The surface that this nanobody covered on its target, a cystatin domain-containing protein from Cyprinoidei, was a largely hydrophobic stretch of beta sheet, bordered by part of a helix and by loops carrying charged side chains. All structures and effects on binding described here are a prediction model's presumably reasonable guesses, and none was measured.

Target sequence: MTEVAGVCGVVAWTKVKPVTLEVIKICIEVRPQIEKMKEDNWKIYIPVVYSQIVKGMNYVVKVLVDEHGDGVCVHAMIKLPCNGGELSVTGIQFHKKFDDPLIHF

Starting nanobody: AVQLQASGGGFVQPGGSLRLSCAASGFTGEVVFMGWFRQAPGKEREFVSAILLILDRTYYADSVKGRFTISRDNSKNTVYLQMNSLRAEDTATYYCAANGEDKSSPDEDGFYWGQGTQVTVSS

In silico complex, binder last:
């Protein structure tokens, strides 16, 4: 067990859930970061599901994007620093299938 | 158990129209996303259209924008895909997909696929 946050948050992650309006807003806010990491601008950007650290500032999200083939999704790790500041994308997995399991990383 | 029933496929000439429907049953909570994907033999599955129900927002792949329209009937957990100006390139099996809460299967991510309905556009 190496996931203890120490200063903020609880290590446990919620079950994967359908996005809420708040999570959609988070995904929209970080969209420029994700598109910059892809070096492209998508026309389709649909947040679908997420999981988060319980009482926490870390999210993993699945977003349906405009990709060819069956790898039409990205999974992104998003962090809101404990002391405030801007949301940041800390990791991204490209070319995920719509029904690939969403697992934090 | 969640089930998605896709229907409305068939044979049509180029320029014709078809209307697909996808009826979802067995969800015990909110259905958040419903959409359509398609797959032609020997090709990868591709996104066609979706509605993010929580925002009532529709989305279309560039290849179908202006020709296809997605809509919904909230009273029946059903979405429709009106396909106009059909082309040979639209020939595929069309699959509906949905995401939503299913308390009877708490360990699943809430993603479900229908069996598909065949659309064939040919002279």
């Amino acid at each position: 067990m190496t996931e203890v946050a120490g200063v903020c948050g609880v290590v446990a992650w919620t079950k994967v859930k359908p996005v809420t309006l708040e999570v959609i807003k988070i995904c929209i806010e970080v969209r420029p970061q994700i598109e910059k990491m892809k070096e492209d601008n998508w026309k389709i950007y649909i947040p679908v599901v997420y999981s988060q650290i319980v009482k926490g500032m870390n999210y993993v999200v699945k977003v349906l994007v405009d990709e060819h083939g069956d790898g039409v999704c990205v999974h992104a790790m998003i962090k809101l620093p404990c002391n405030g500041g801007e949301l940041s994308v800390t990791g991204i997995q490209f070319h995920k299938k719509f029904d690939d399991p969403l697992i934090h990383f | 158990a969640v089930q998605l029933q896709a229907s409305g496929g068939g044979f049509v000439q180029p320029g014709g129209s078809l209307r697909l429907s996808c009826a979802a049953s067995g969800f015990t909570g909110e259905v958040v996303f419903m959409g359509w994907f398609r797959q032609a033999p020997g090709k990868e599955r591709e996104f066609v259209s979706a509605i993010l129900l929580i925002l009532d927002r529709t989305y279309y792949a560039d290849s179908v924008k202006g020709r296809f329209t997605i809509s919904r009937d909230n009273s029946k957990n059903t979405v429709y895909l009106q396909m106009n100006s059909l082309r040979a390139e639209d020939t595929a099996t069309y699959y509906c997909a949905a995401n939503g809460e299913d308390k009877s299967s708490p360990d699943e991510d809430g993603f479900y696929w229908g069996q598909g309905t065949q659309v064939t556009v040919s002279s």

Residues are numbered sequentially along each chain, not by an antibody scheme. At the start, the binder's Phe33, Phe47, Leu52 and Tyr59 gathered around target Ile46, while its Phe37, Phe111 and Trp113 met target Phe98. Binder Asp62 and Asp107 formed salt bridges with target Lys43 and Lys15, respectively. Each round mutated the working design, meaning the best binder so far, and was judged against it.

Round 1 changed leucine 52 to asparagine in CDR2, where the leucine had rested on target Ile46. With this mutation applied, predicted binding was reduced. Asn52 found no steady partner and binder Ile54 lost target Leu21, although binder Glu44 reached target Asp70. A polar amide was probably a poor cover for the greasy isoleucine.

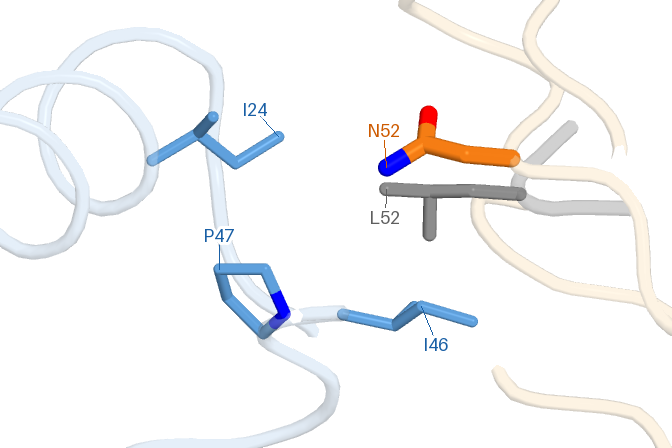
Leucine 52 to asparagine near target Ile24, Ile46 and Pro47, with the old side chain gray, the new one orange and target residues blue. Dashes in these pictures mark polar contacts in a single prediction; a bond that most other predictions lack is treated as absent in the text.

Round 2 changed isoleucine 54 to tryptophan, at a CDR2 position touching Leu21 of the target helix. Modelled binding strength seemed lower than for the working design. Trp54 still met Leu21 but gained no partner, so the large ring apparently added bulk without improving the fit.

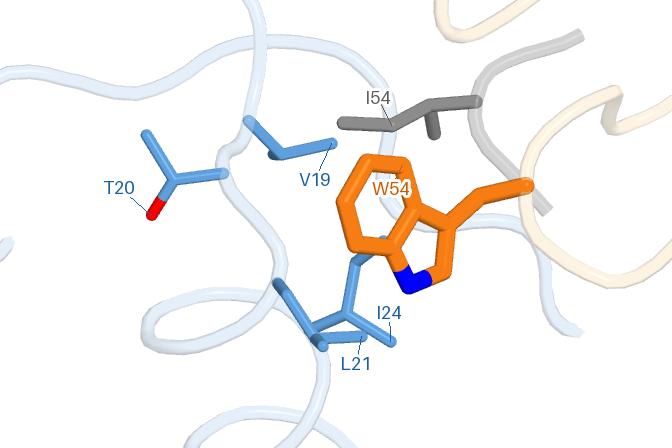
Isoleucine 54 to tryptophan beside target Thr20, Leu21 and Ile24.

In round 3 the change was asparagine 99 to tryptophan in CDR3, where the asparagine had only grazed target Pro18, Val48 and Val49. The predicted hold on the target was looser. Trp99 lay against these residues and hydrogen bonded to the Val48 backbone, so the contacts did not explain the loss.

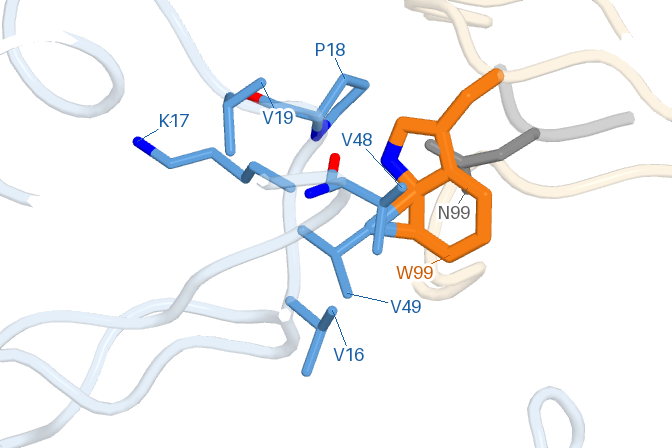
Asparagine 99 to tryptophan beside target Pro18, Val48 and Val49.

Round 4 changed aspartate 109 to alanine in CDR3, where the aspartate had leaned on target Val16. Against the working design, computed binding was stronger, and the mutation was kept. Ala109 nestled against target Val16, Lys17 and Pro18, and its backbone hydrogen bonded to that of Val16. A small, uncharged side chain probably let the loop approach this strand.

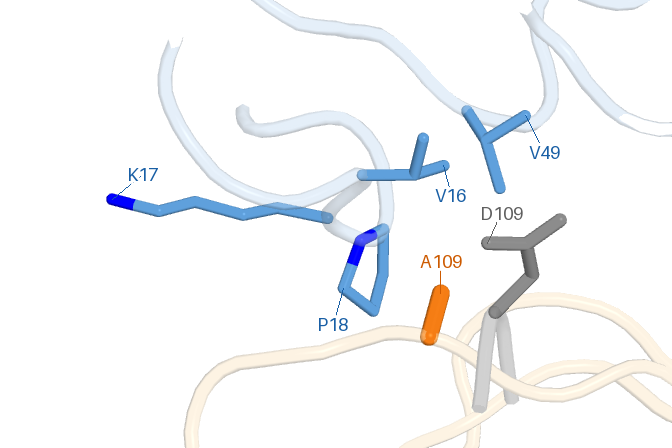
Aspartate 109 to alanine near target Val16, Lys17 and Pro18, with the old binder laid onto the new pose.

Round 5 paired glutamate 108 to arginine with phenylalanine 111 to histidine, both in CDR3. The glutamate had touched target Lys15, and the phenylalanine target Val48, Val49, Lys62, Phe98 and Asp99. Basically, the pair left predicted binding where it was, and it was not kept. Arg108 had no steady contact, and His111 retained Val49, Lys62 and Asp99. Binder Ala109 lost its hydrogen bond and target Lys17, while binder Asn99 gained target Val49, perhaps partly compensating.

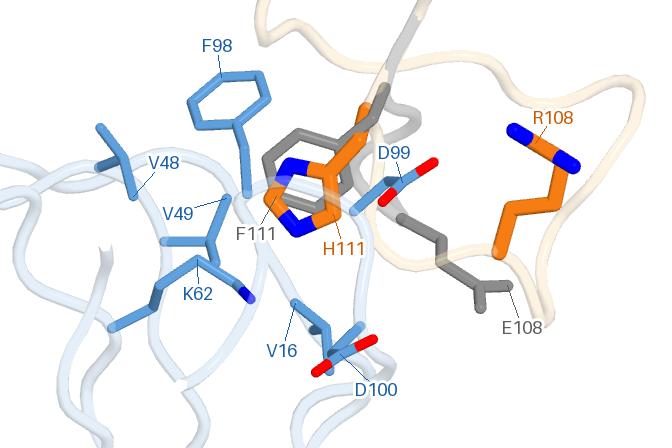
Phenylalanine 111 to histidine and glutamate 108 to arginine, with target Val16, Val49, Lys62, Phe98 and Asp99.

Round 6 combined isoleucine 54 to valine with glutamate 108 to glycine. The isoleucine had by now covered target Thr20 and Leu21, and the glutamate target Lys15. With both applied, binding was predicted to be greatly reduced. Val54 merely brushed target Val19 and Gly108 held nothing steadily, though binder Asp107 gained target Val16. Lost packing may have mattered, but neither mutation was tested alone.

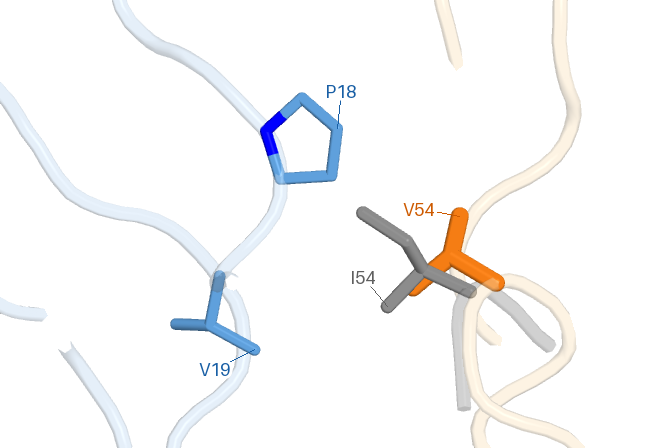
Isoleucine 54 to valine near target Pro18 and Val19, with the old binder laid onto the new pose.

Round 7 changed isoleucine 54 to threonine and alanine 109 to isoleucine, replacing the partners of target Thr20 and Leu21 and of target Val16 through Pro18. Predicted binding strength seemed far lower than for the working design. The binder could not be placed reliably, so added polarity by the helix and crowding by the strand remained only possible causes.

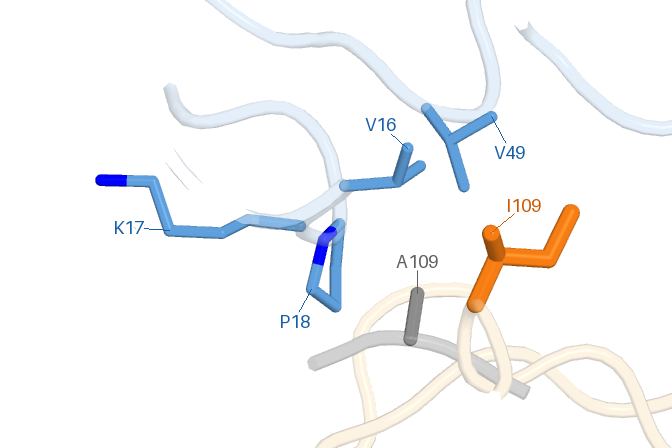
Alanine 109 to isoleucine with target Val16, Lys17 and Pro18.

In round 8 the change was leucine 52 to isoleucine, where the leucine lay against target Ile24 and Ile46. The modelled hold was looser. Ile52 kept Ile46 but lost Ile24, suggesting that shape mattered as well as hydrophobicity.

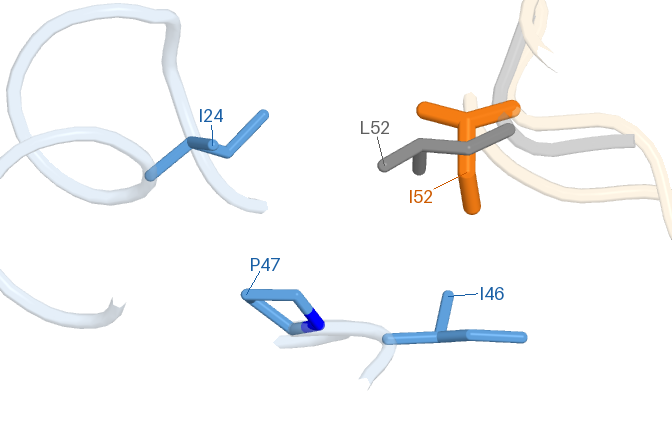
Leucine 52 to isoleucine beside target Ile24, Ile46 and Pro47.

Round 9 joined valine 32 to threonine in CDR1 with leucine 55 to arginine in CDR2. The old residues had touched target Pro18 and Ile24, respectively. Against the working design, predicted binding was much weaker. No dependable arrangement of the complex emerged. Both mutations brought polar groups to nonpolar contacts, and either could have been responsible.

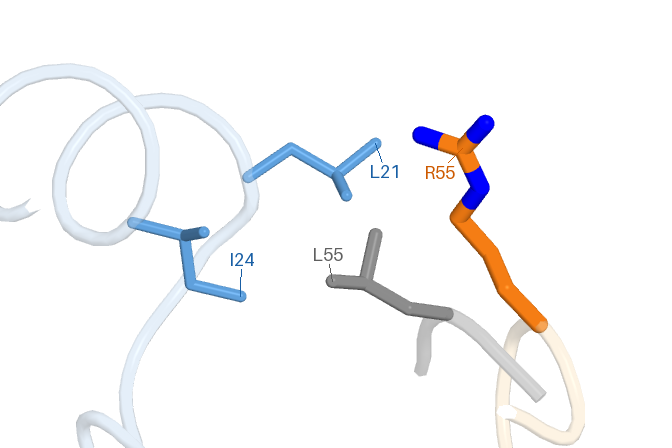
Leucine 55 to arginine near target Leu21 and Ile24, with the variant laid onto the earlier design's pose.

Round 10 changed valine 32 to leucine, again at the contact with target Pro18. This pushed computed binding sharply downward. Leu32 only skimmed target Val19 and Thr20, and the binder's Phe33, Leu52 and Ile54 lost target Leu64, Ile46 and Thr20, respectively. The longer side chain probably displaced the neighbouring loops.

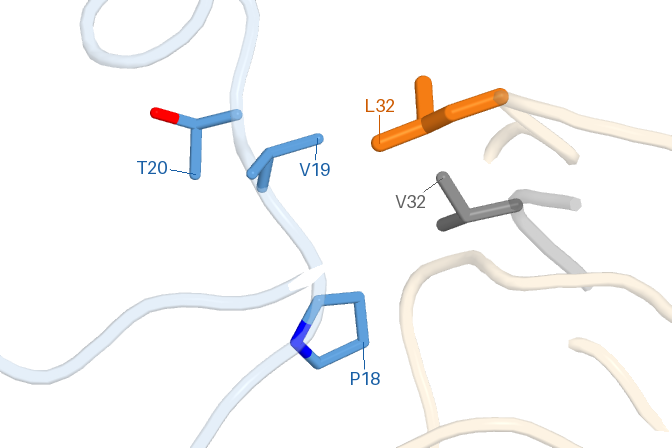
Valine 32 to leucine beside target Pro18, Val19 and Thr20.

Round 11 changed phenylalanine 111 to tryptophan, amid target Val48, Val49, Lys62, Phe98 and Asp99. With this mutation applied, predicted binding was reduced. Trp111 kept Val48 and Phe98 and hydrogen bonded to the Phe98 backbone, but binder Phe33 lost Phe98, and binder Ala109 lost both its packing and its hydrogen bond with target Val16. Accommodating the larger ring seemingly cost more than it returned.

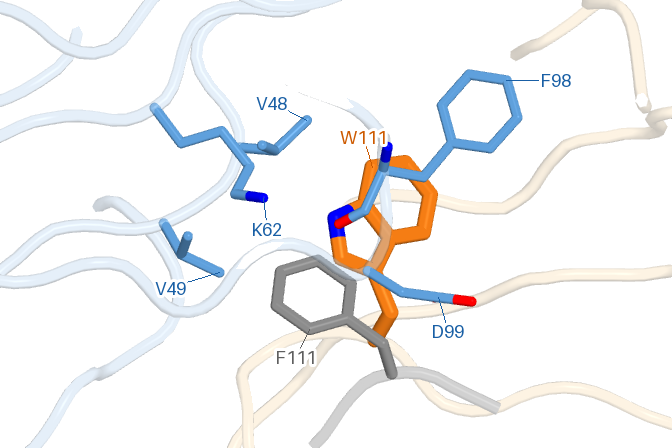
Phenylalanine 111 to tryptophan among target Val48, Val49, Lys62, Phe98 and Asp99.

Round 12 combined isoleucine 54 to threonine with tyrosine 59 to arginine in CDR2. The isoleucine had met target Thr20 and Leu21, and the tyrosine target Ile44 and Ile46. Modelled binding strength seemed far lower than for the working design. The placement was too uncertain to read contacts, though a charged side chain would plausibly cover those target isoleucines poorly.

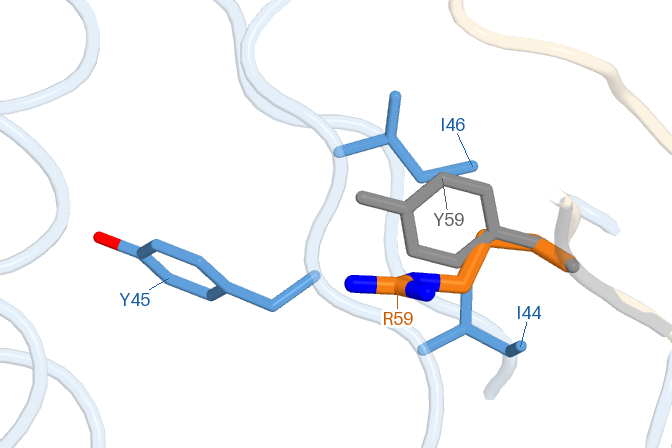
Tyrosine 59 to arginine near target Ile44, Tyr45 and Ile46, with the variant laid onto the earlier design's pose.

In round 13 the change was alanine 109 to tyrosine, against target Val16, Lys17 and Pro18. The predicted hold was looser. Tyr109 kept Val16 and Pro18 but lost Lys17 and the backbone hydrogen bond, consistent with a need for a small residue here.

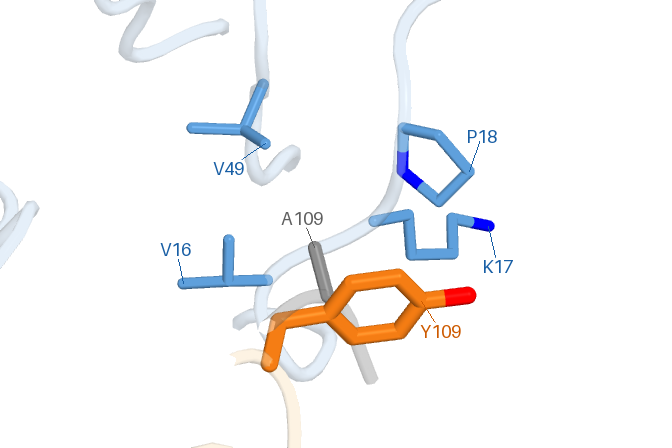
Alanine 109 to tyrosine beside target Val16, Lys17 and Pro18.

Round 14 changed alanine 50 to valine in CDR2 and glycine 100 to alanine in CDR3. The originals had lightly touched target Ile46 and Pro18, respectively. Against the working design, computed binding was much weaker. Val50 still only grazed Ile46, Ala100 had no steady partner, and the binder's Phe33 and Ala109 lost their packing with target Ile46 and Val16. One or both positions probably lacked room for extra atoms.

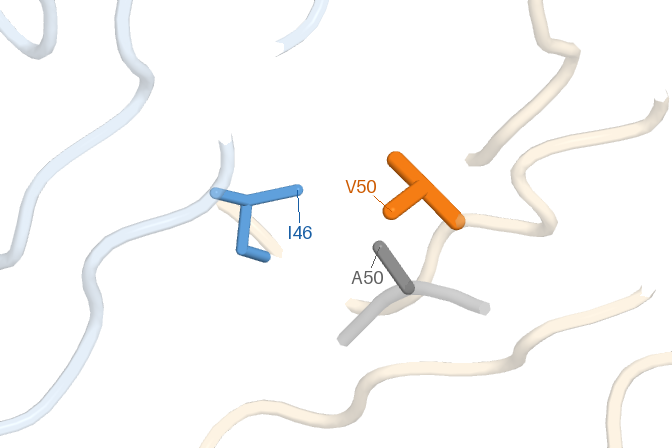
Alanine 50 to valine beside target Ile46.

Round 15 changed alanine 50 to arginine, at that same glancing contact with target Ile46. Basically, this drove predicted binding far downward. No trustworthy pose resulted, probably because a long, charged side chain did not fit within the hydrophobic patch.

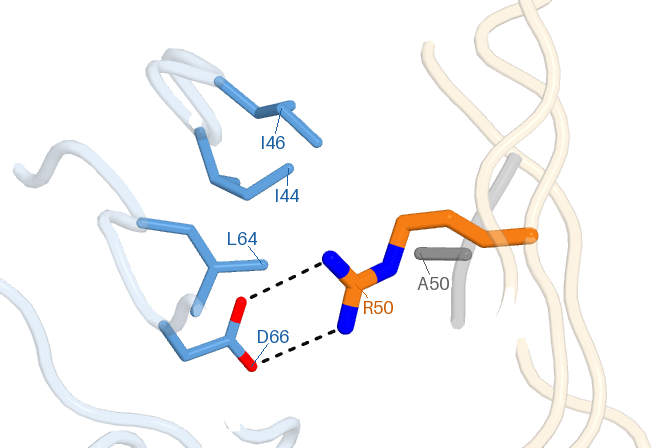
Alanine 50 to arginine with target Ile44, Ile46, Leu64 and Asp66.

Round 16 paired asparagine 99 to isoleucine with glutamate 108 to arginine. The asparagine had rested on target Val48, and the glutamate on target Lys15. With both applied, predicted binding was enhanced, and this variant became the working design. Ile99 reached target Pro18, Val48, Val49 and Phe98, while Arg108 made no lasting contact. Binder Ala109 lost its hydrogen bond and target Lys17, and binder Phe111 lost Val48. A medium-sized hydrophobic residue at 99 was a plausible source of the gain, although it was not isolated.

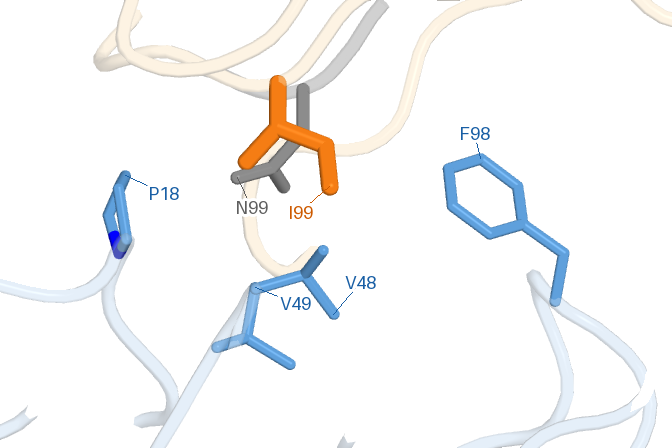
Asparagine 99 to isoleucine among target Pro18, Val48, Val49 and Phe98.

Round 17 changed isoleucine 54 to threonine alone, at the contact with target Thr20 and Leu21. Computed binding strength seemed lower than for the working design. Thr54 kept Leu21 and traded Thr20 for target Ile24, and its hydroxyl probably suited these nonpolar helix residues poorly.

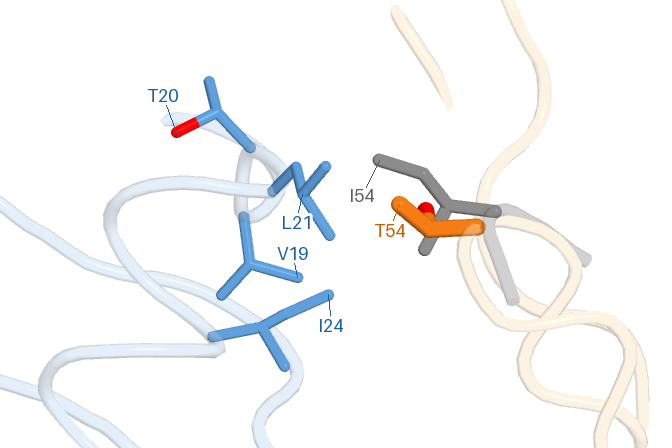
Isoleucine 54 to threonine beside target Thr20, Leu21 and Ile24.

In round 18 the changes were isoleucine 54 to valine, by target Thr20 and Leu21, and phenylalanine 111 to leucine, by target Val49, Lys62, Phe98 and Asp99. The predicted hold was neither clearly tighter nor looser, so the working design stood. Val54 just brushed target Leu21 and Ile24, Leu111 kept Phe98 and Asp99, and binder Glu101 lost target Pro18. The thinner contacts did not explain the level result.

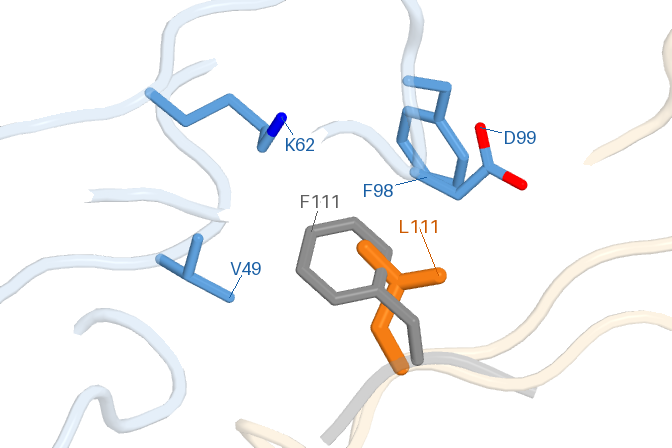
Phenylalanine 111 to leucine among target Val49, Lys62, Phe98 and Asp99.

Round 19 changed arginine 108 to glycine and phenylalanine 111 to alanine. The arginine had lacked a steady partner, while the phenylalanine had touched target Val49, Lys62, Phe98 and Asp99. Against the working design, predicted binding was stronger, and both mutations were kept. Gly108 skimmed target Lys15 and Val16, and Ala111 retained Phe98 and Asp99. The binder's Glu30 and Phe37 gained target Pro18 and Val72, and its Glu44 hydrogen bonded to the backbone of target Gly69. In exchange, binder Ile99 lost Pro18 and Val49, and binder Trp113 lost its hydrogen bond to Asp99. A slimmer CDR3 may have let the framework settle closer, but neither mutation could be credited alone.

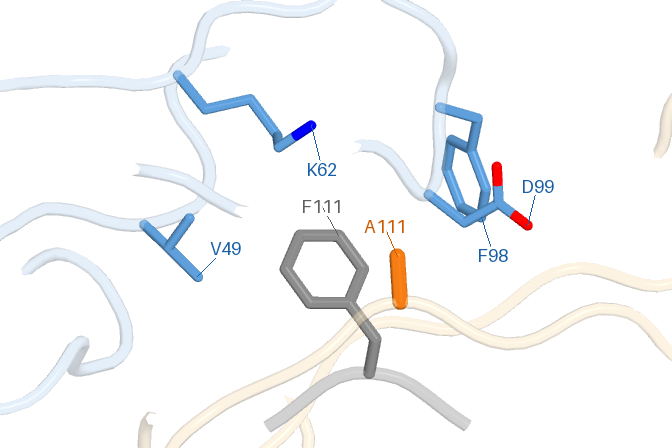
Phenylalanine 111 to alanine among target Val49, Lys62, Phe98 and Asp99.

That variant was the best overall and was predicted to bind far better than the start. It carried asparagine 99 to isoleucine, glutamate 108 to glycine, aspartate 109 to alanine and phenylalanine 111 to alanine.

Final nanobody: AVQLQASGGGFVQPGGSLRLSCAASGFTGEVVFMGWFRQAPGKEREFVSAILLILDRTYYADSVKGRFTISRDNSKNTVYLQMNSLRAEDTATYYCAAIGEDKSSPDGAGAYWGQGTQVTVSS

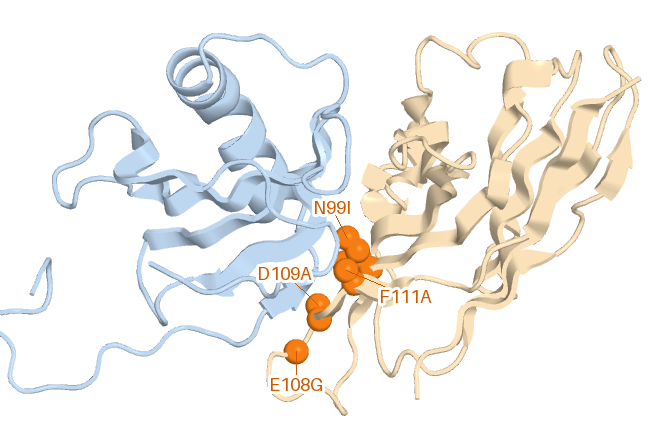
The whole final complex, with the target pale blue, the binder pale orange and the side chains that differ from the start as orange spheres.

Overall, the predictions favored a binder that covered target Ile44, Ile46, Val48, Leu64 and Phe98 with hydrophobic side chains: the aromatic Phe33, Phe37, Phe47, Tyr59 and Trp113, together with leucine at 52 and isoleucine at 99. Binder Val32 suited target Pro18, and binder Ile54 and Leu55 covered the helix. At the rim, the binder's Asp62 and Arg45 formed salt bridges with target Lys43 and Asp70, though these were never varied.

In CDR3 the predictions favored alanine at 109, which allowed backbone pairing with target Val16, and glycine at 108 together with alanine at 111. They disfavored tryptophan at binder positions 54, 99 and 111, polar residues at 52 and 54, isoleucine at 52, and added bulk at 32, 50 and 109. On this surface, a side chain's fit appeared to matter more than how many neighbours it touched.